The target is the Nitrosopumilus output domain-containing protein from Nitrosotenuis.

Target sequence: MDTENNAKRALLAFAVESTLLRMGKPVYEKVTSKLEKDYNCYIPDCQENPEFLKRVLQDIFGDAYDDIINEIRTELGEFISQKYFDDFIKTLAR

Starting nanobody, numbered sequentially along its chain: QVQLVESGGGLVQAGGSLRLSCAASRYDSSSKQMAWFRRAPGKEREFVAAIYLFIDIAYYADSVKGRFTISRDHAKNTVSLQMNSLRPEDTAVYYCAISRSLNYPLTVSTINYWGQGTRVTVSA

Here is the predicted structure of the unmutated complex.
Amino acid sequence: MDTENNAKRALLAFAVESTLLRMGKPVYEKVTSKLEKDYNCYIPDCQENPEFLKRVLQDIFGDAYDDIINEIRTELGEFISQKYFDDFIKTLAR
Amino acid sequence: QVQLVESGGGLVQAGGSLRLSCAASRYDSSSKQMAWFRRAPGKEREFVAAIYLFIDIAYYADSVKGRFTISRDHAKNTVSLQMNSLRPEDTAVYYCAISRSLNYPLTVSTINYWGQGTRVTVSA
Repeated sequence: MDTENNAKRALLAFAVESTLLRMGKPVYEKVTSKLEKDYNCYIPDCQENPEFLKRVLQDIFGDAYDDIINEIRTELGEFISQKYFDDFIKTLAR
Repeated sequence: QVQLVESGGGLVQAGGSLRLSCAASRYDSSSKQMAWFRRAPGKEREFVAAIYLFIDIAYYADSVKGRFTISRDHAKNTVSLQMNSLRPEDTAVYYCAISRSLNYPLTVSTINYWGQGTRVTVSA
């Protein structure tokens, strides 16, 4: 359903943003600025183009990338048992 | 096991400058932030400055903003603290620290490895 899908997209975006904000506003803004500059998109768009978010996070976090993915997975909590969220995480993790 | 070695401490007059250095024996992928904390006589350790190891983003305690600068030398695996406009209240043992936490801000409880400390004395 479109309403259920919109709710899942909002939860996904929230998990990503919350993870980044726990590292402070400068880190969060570095990510959002690079997404906008390189791909003209925002974190709520990450469902439609997860590869853009992946590339930005890999570039910014380097060796810490896997830890960021794990933090997002933790923020999603029990929702990770749903295919929608599991597929997103798998795309980021490869 | 990570070992941290501080250097550069000493006696300096108020208004002067001092540069502390910290060398880590190794970094692994679990090390996320490197920081300076300090302990003045009779007080608890307090946060001074931190830098993320994967990116050039640093942050500071309000009491040192604009006077201290933390920086990283990627080639030498070292972190430095440039301390300018020193005051007598900056007198403390300065500790280098590593945290595995990504989270802002660091506190004593989030530190995984401590150096032995280097003494800074700022005379009036």

Every structure and every change in binding described here is a computed prediction rather than a measurement.

## Round 1: Positions 32, 55 and 57

The binder takes K32S, I55P and I57M, and predicted affinity falls sharply. In the parent, the best design so far, K32 of CDR1 forms a salt bridge with target D67, while I55 and I57 of CDR2 lie against target K30, P26 and V27. Serine cannot supply the charge, and proline may distort the loop. The variant has no reliable placement on the target, so these remain inferences.

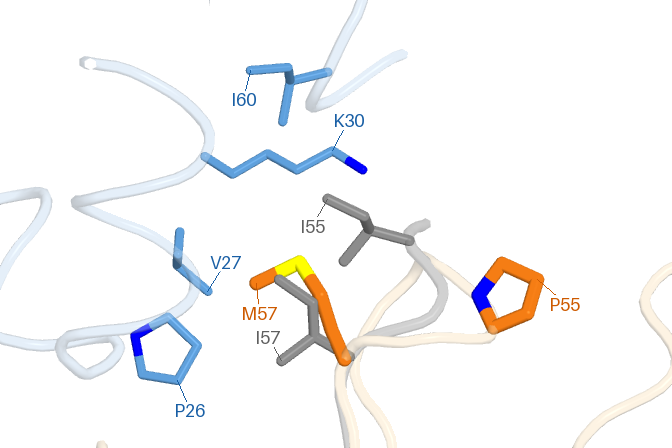
I57M and I55P laid onto the parent's pose, with old side chains gray, new ones orange, and target P26, V27, K30 and I60 blue. Here and below, any dashes link polar atoms that lie close in one sampled model; the discussion ignores those that don't recur across predictions.

## Round 2: Positions 54, 103 and 104

F54Y, N103R and Y104E bring a large decrease in predicted affinity. The parent's F54 rests on target F61 and A64. In CDR3, N103 meets target R22, and Y104 covers target M23 and G24 while hydrogen bonding to R22, backbone to backbone. The new contacts are uncertain, but arginine beside R22 could be repelled, and glutamate offers no ring to cover M23.

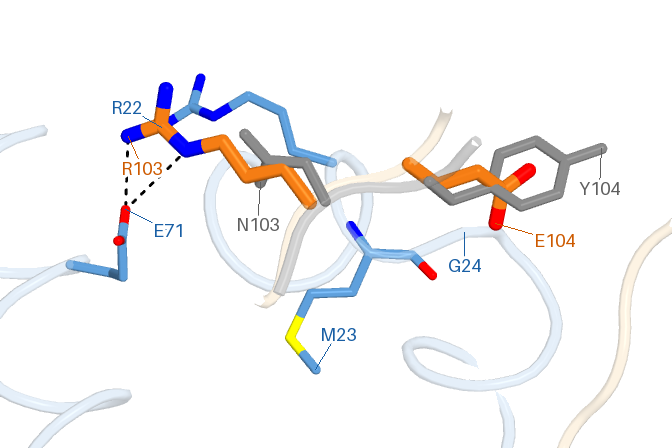
Y104E and N103R, with target R22, M23, G24 and E71.

## Round 3: Positions 33, 52 and 105

With Q33L, Y52R and P105L, predicted affinity falls steeply. Of the replaced residues, only Y52 steadily engages the target, touching M23 and V27 and hydrogen bonding to the M23 backbone. Arginine may be too polar for that surface, although no dependable model of the complex emerges to test the idea.

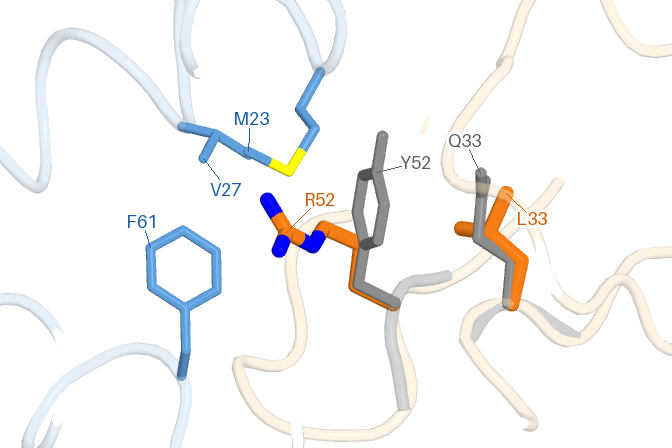
Y52R and Q33L laid onto the parent's pose, with target M23, V27 and F61.

## Round 4: Positions 29, 52 and 57

The mutations are S29K, Y52I and I57A, and predicted affinity decreases. Binder S29 has no steady partner, whereas Y52 and I57 together cover target M23, P26 and V27. Their smaller replacements probably cover less, and isoleucine has no hydroxyl for hydrogen bonding. How the variant sits is unresolved.

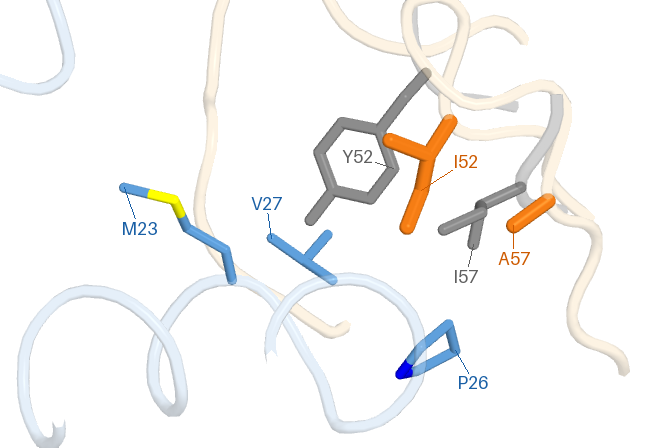
Y52I and I57A, with target M23, P26 and V27.

## Round 5: Positions 31, 105 and 108

S31F, P105K and V108P leave predicted affinity essentially unchanged. None of these positions holds a steady contact with the target before or after mutation, which may be why such different side chains are tolerated. Binder L102 gains a contact with target E71 without evident net benefit, and the starting design remains the parent.

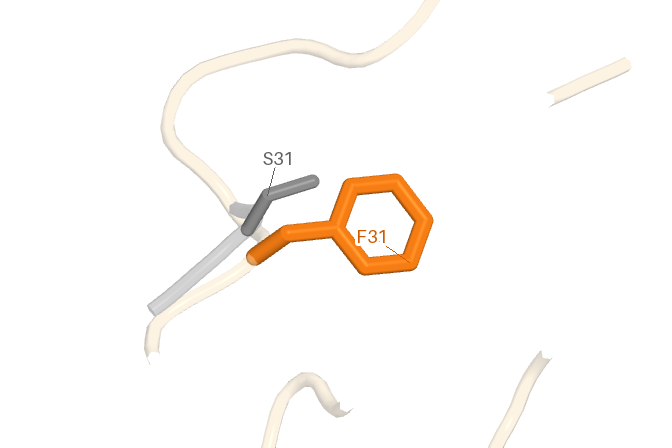
S31F, with no target residue near enough to be drawn.

## Round 6: Positions 54, 55 and 102

After F54I, I55Y and L102I, predicted affinity falls a long way. The parent sets F54 against target F61 and A64, I55 against K30, and L102 against M23, D67 and I68. The replacements remain largely hydrophobic, yet the variant cannot be placed with confidence. This suggests that shape matters too: a ring is lost, another is added, and a branch moves closer to the backbone.

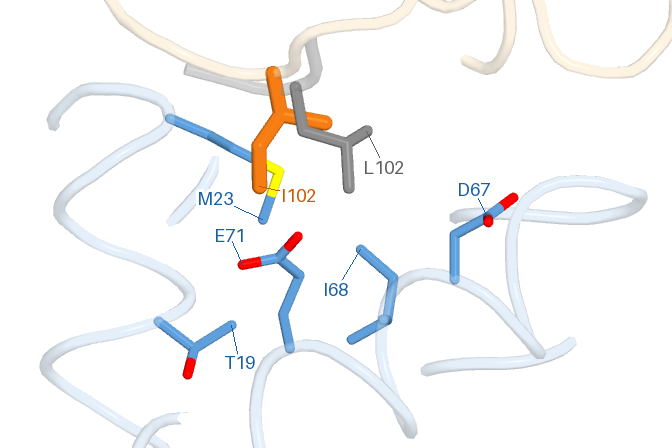
L102I laid onto the parent's pose, with target T19, M23, D67, I68 and E71.

## Round 7: Positions 53, 103 and 110

L53I, N103L and T110D make no appreciable difference to predicted affinity, and the parent stays. Leucine at binder position 103 leans on target R22 as asparagine does, so this contact seems not to require an amide. Positions 53 and 110 have no lasting contact in either design.

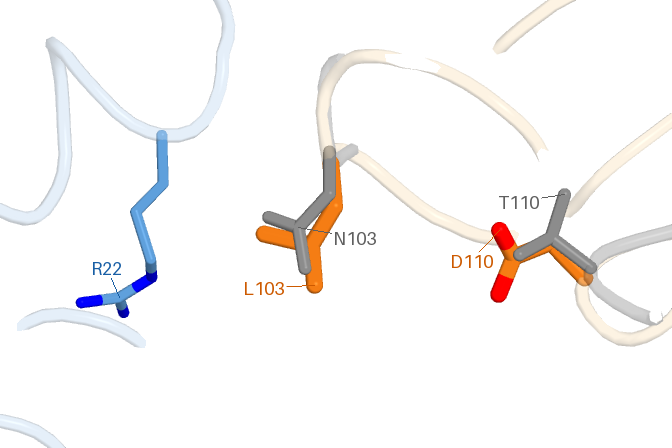
N103L and T110D, with target R22.

## Round 8: Positions 33, 103 and 108

With Q33P, N103S and V108P, predicted affinity rises, and the variant becomes the parent. Neither proline steadily touches the target, and S103 only grazes target R22, so direct contacts do not explain the gain.

The interface shifts elsewhere. Binder I55 gains contact with target V27 and a backbone hydrogen bond to K30, and binder Y59 takes over from Y52 in hydrogen bonding to the target's M23 backbone. Y52 also leaves target V27, and binder K32 no longer lies against target D67. The prolines may restrict the loops in a helpful way, but no mutation is tested alone.

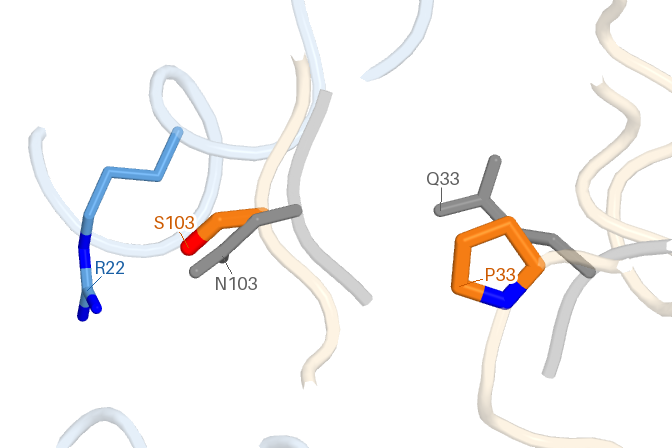
N103S and Q33P, with target R22.

## Round 9: Positions 54, 55 and 57

F54L, I55V and I57K cause a steep fall in predicted affinity. In the new parent, these CDR2 residues cover a largely nonpolar target surface made of P26, V27, K30, I60, F61 and A64. Shrinking two side chains and charging the third plausibly spoils that fit, though the variant's own contacts cannot be established.

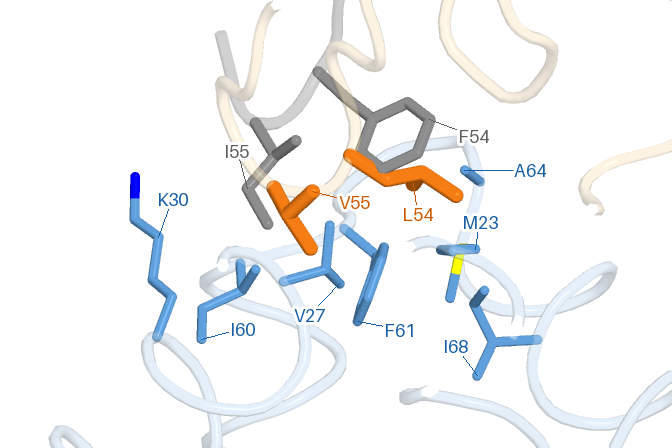
I55V and F54L laid onto the parent's pose, with target residues including V27, K30, I60, F61 and A64.

## Round 10: Positions 54, 55 and 103

F54Y and I55M accompany the reversion S103N, and predicted affinity decreases. Y54 keeps target F61 but loses A64, and M55 holds none of the isoleucine's contacts with target V27, K30 and I60. N103 regains fuller contact with target R22, while binder L102 loses target E71. The thinner CDR2 interface is a likely cause, as flexible methionine may settle less readily than branched isoleucine.

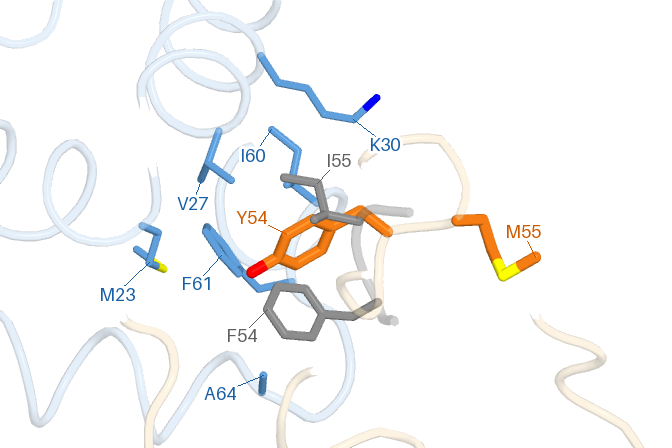
F54Y and I55M, with target M23, V27, K30, I60, F61 and A64.

## Round 11: Positions 31, 103 and 105

The binder takes S31M, S103D and P105V, and predicted affinity increases greatly. All three are carried forward. In the parent, S31 touches target A64 and hydrogen bonds to D67. Methionine gives up that bond but reaches across target M23, F61, D67, I68 and E71. D103 turns a glancing contact with target R22 into a salt bridge, while position 105 still has no steady partner.

Binder F54, L102 and Y104 also gain contacts with target M23, R22 and G24 respectively, and I55 loses its backbone hydrogen bond. Nonpolar burial and charge pairing may both contribute, in shares that cannot be separated.

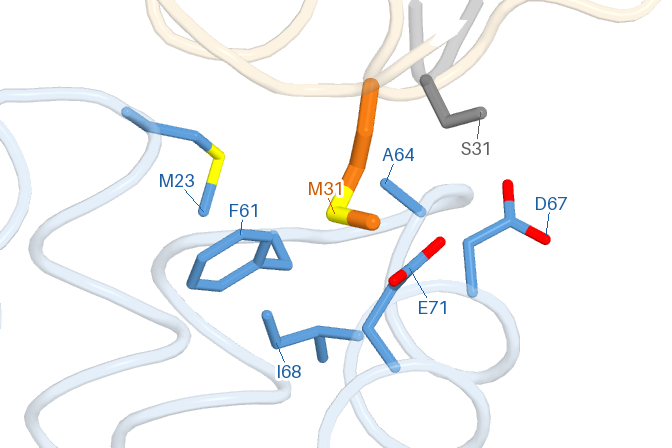
S31M, with target M23, F61, A64, D67, I68 and E71.

## Round 12: Positions 52, 102 and 104

Y52K, L102I and Y104R produce a large fall in predicted affinity. All three parent residues border target M23, and L102 also meets target R22 and E71. No trustworthy arrangement is found for the variant. Exchanging aromatic rings for positive charges probably suits neither the nonpolar M23 nor the like-charged R22.

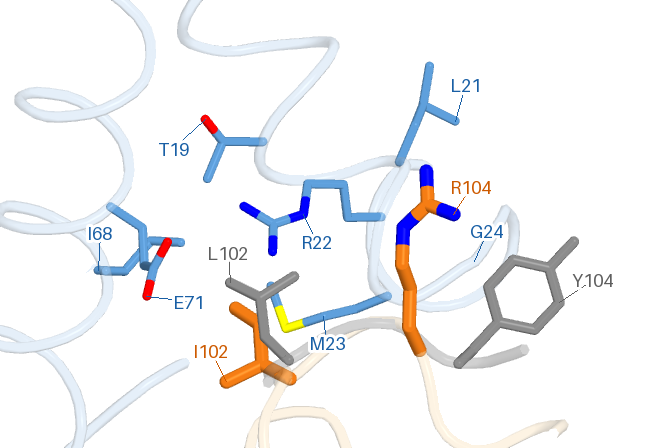
L102I and Y104R laid onto the parent's pose, with target residues including R22, M23, G24 and E71.

## Round 13: Positions 30, 55 and 103

With S30Y, I55W and D103E, predicted affinity decreases sharply. E103 preserves the salt bridge to target R22, and position 30 remains marginal, brushing target D63 instead of A64 and D67. W55 keeps target K30 and I60 but loses V27. Binder M31 also loses target F61 and I57 loses P26, although S29 gains a hydrogen bond to target D67. The bulkier side chains may displace the binder from its nonpolar contacts.

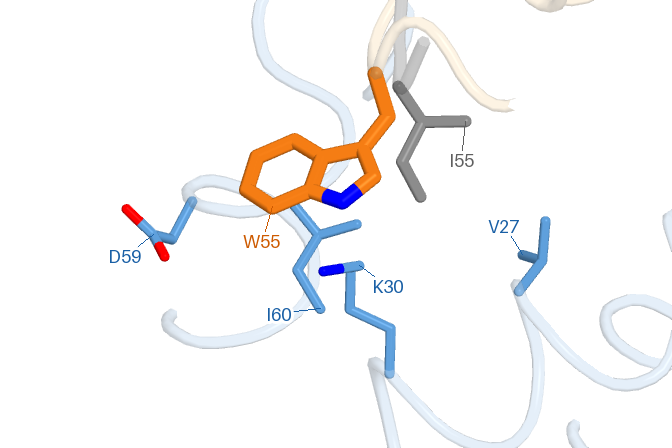
I55W, with target V27, K30, D59 and I60.

## Round 14: Positions 52, 54 and 59

Y52I, F54M and Y59I remove three aromatic rings from CDR2, and predicted affinity falls heavily. In the parent, Y52 and F54 press against target M23, F54 also meets F61, and Y59 lies on P26 while hydrogen bonding to the M23 backbone. The new geometry is uncertain, but the replacements offer neither flat faces nor a hydroxyl, which may account for the loss.

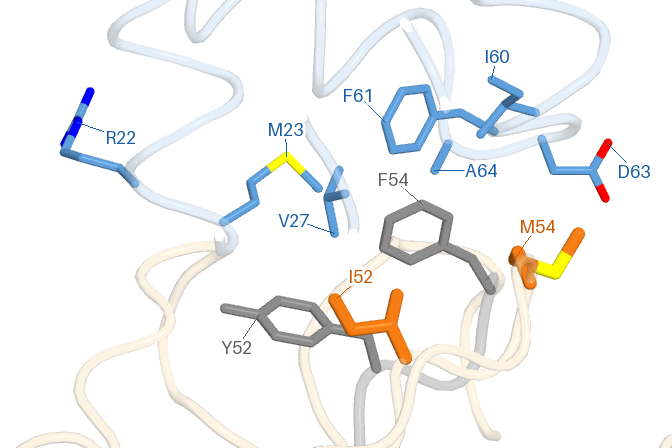
F54M and Y52I, with target residues including M23, V27, I60 and F61.

## Round 15: Positions 54, 57 and 104

F54Y, I57L and Y104R lead to a large decrease in predicted affinity. Y54 loses target M23 and only skims F61 and its neighbours, while L57 keeps target P26 but loses V27. R104 retains target M23 and the backbone hydrogen bond to R22, but not G24.

Binder I55 also leaves target V27 and K30, and Y59 leaves P26. New CDR1 contacts with target D63, A64 and D67 appear not to compensate. Every variant carrying F54Y fares worse than its parent, hinting that the hydroxyl is unwelcome, though other mutations always accompany it.

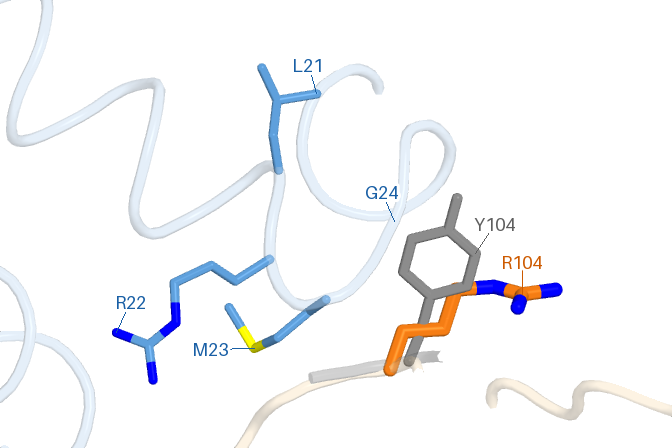
Y104R, with target L21, R22, M23 and G24.

## Round 16: Positions 31, 101 and 103

After M31W, S101R and D103F, predicted affinity falls steeply. Tryptophan may be too broad for the space M31 occupies beside target F61 and I68. Phenylalanine cannot keep the salt bridge to target R22, and arginine brings a like charge to a position that lightly touches R22 in the parent. The variant's placement is too doubtful to distinguish these effects.

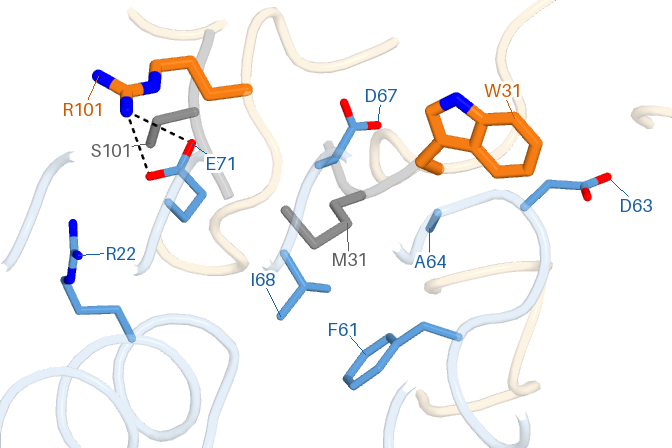
M31W and S101R, with target residues including R22, F61, D67, I68 and E71.

## Round 17: Positions 31, 54 and 103

The mutations are M31D, F54M and D103W, and predicted affinity decreases greatly. No convincing complex is modelled. Judging from the parent, aspartate at 31 would put a negative charge near target D67 and E71, methionine at 54 would remove the ring from target M23 and F61, and tryptophan at 103 would deprive target R22 of its acidic partner.

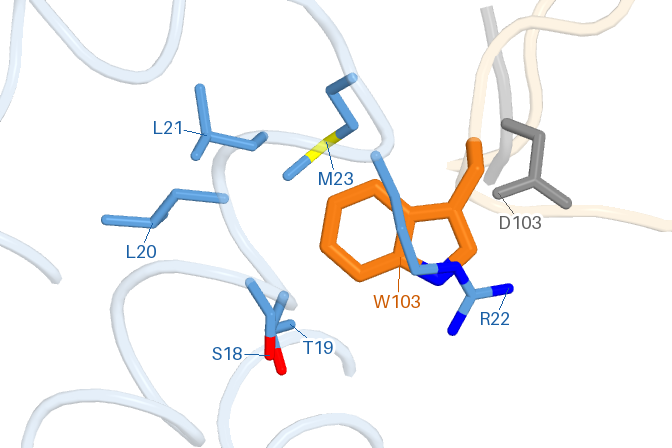
D103W laid onto the parent's pose, with target S18 through M23.

## Round 18: Positions 30, 31 and 59

S30W, M31Q and Y59M bring a sharp fall in predicted affinity. The parent's S30 only brushes target A64 and D67. Glutamine is about as long as M31 but would bring a polar amide to target M23, F61 and I68, and methionine lacks the hydroxyl that Y59 can offer the target's M23 backbone. Any of the changes could contribute, since the variant's contacts are unresolved.

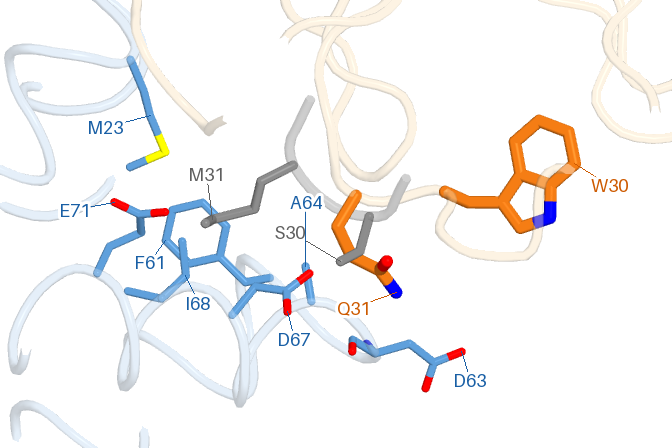
M31Q and S30W, with target residues including M23, F61, A64, D67 and I68.

## What the target favors

The best design is that of round 11. It carries Q33P and V108P from round 8, together with S31M, P105V and aspartate in place of the original N103. Its predicted affinity is far above that of the start, and its interface is modelled with moderate confidence.

Final sequence: QVQLVESGGGLVQAGGSLRLSCAASRYDSSMKPMAWFRRAPGKEREFVAAIYLFIDIAYYADSVKGRFTISRDHAKNTVSLQMNSLRPEDTAVYYCAISRSLDYVLTPSTINYWGQGTRVTVSA

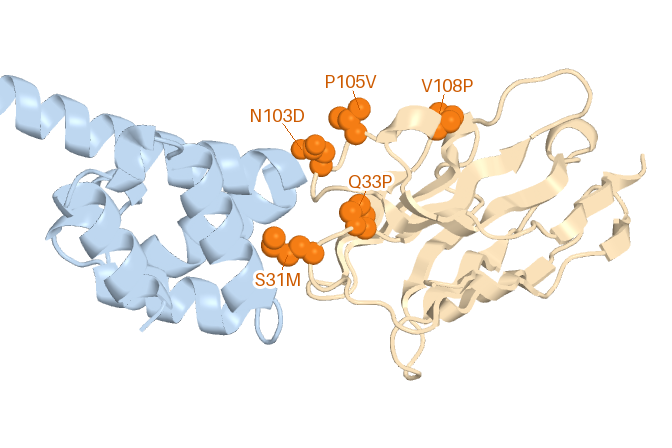
The whole final complex, with the target pale blue, the binder pale orange, and side chains that differ from the start as orange spheres.

The predictions favor a binder that surrounds target M23 with nonpolar and aromatic side chains and offers an acid to R22. Methionine at binder position 31 reaches M23, F61 and I68, and aspartate at 103 supplies the salt bridge, although their benefit is seen only together and alongside P105V. Leucine at 102 and tyrosine at 104 complete the CDR3 contact, with the backbone of 104 hydrogen bonded to target R22.

In CDR2, the favored pattern is tyrosine at 52 and 59 beside target M23, phenylalanine at 54 against M23 and F61, and isoleucine at 55 and 57 over P26, V27, K30 and I60. Binder positions 53, 105, 108 and 110 make no steady contact and appear more permissive.

Because the mutations come in groups, the cautions rest on patterns across rounds. The predictions disfavor removing the aromatic rings, adding positive charge near target R22, placing aspartate, glutamine or tryptophan at binder position 31, and changing the size or shape of the side chains at 54, 55 and 57, even by substitutions that look conservative.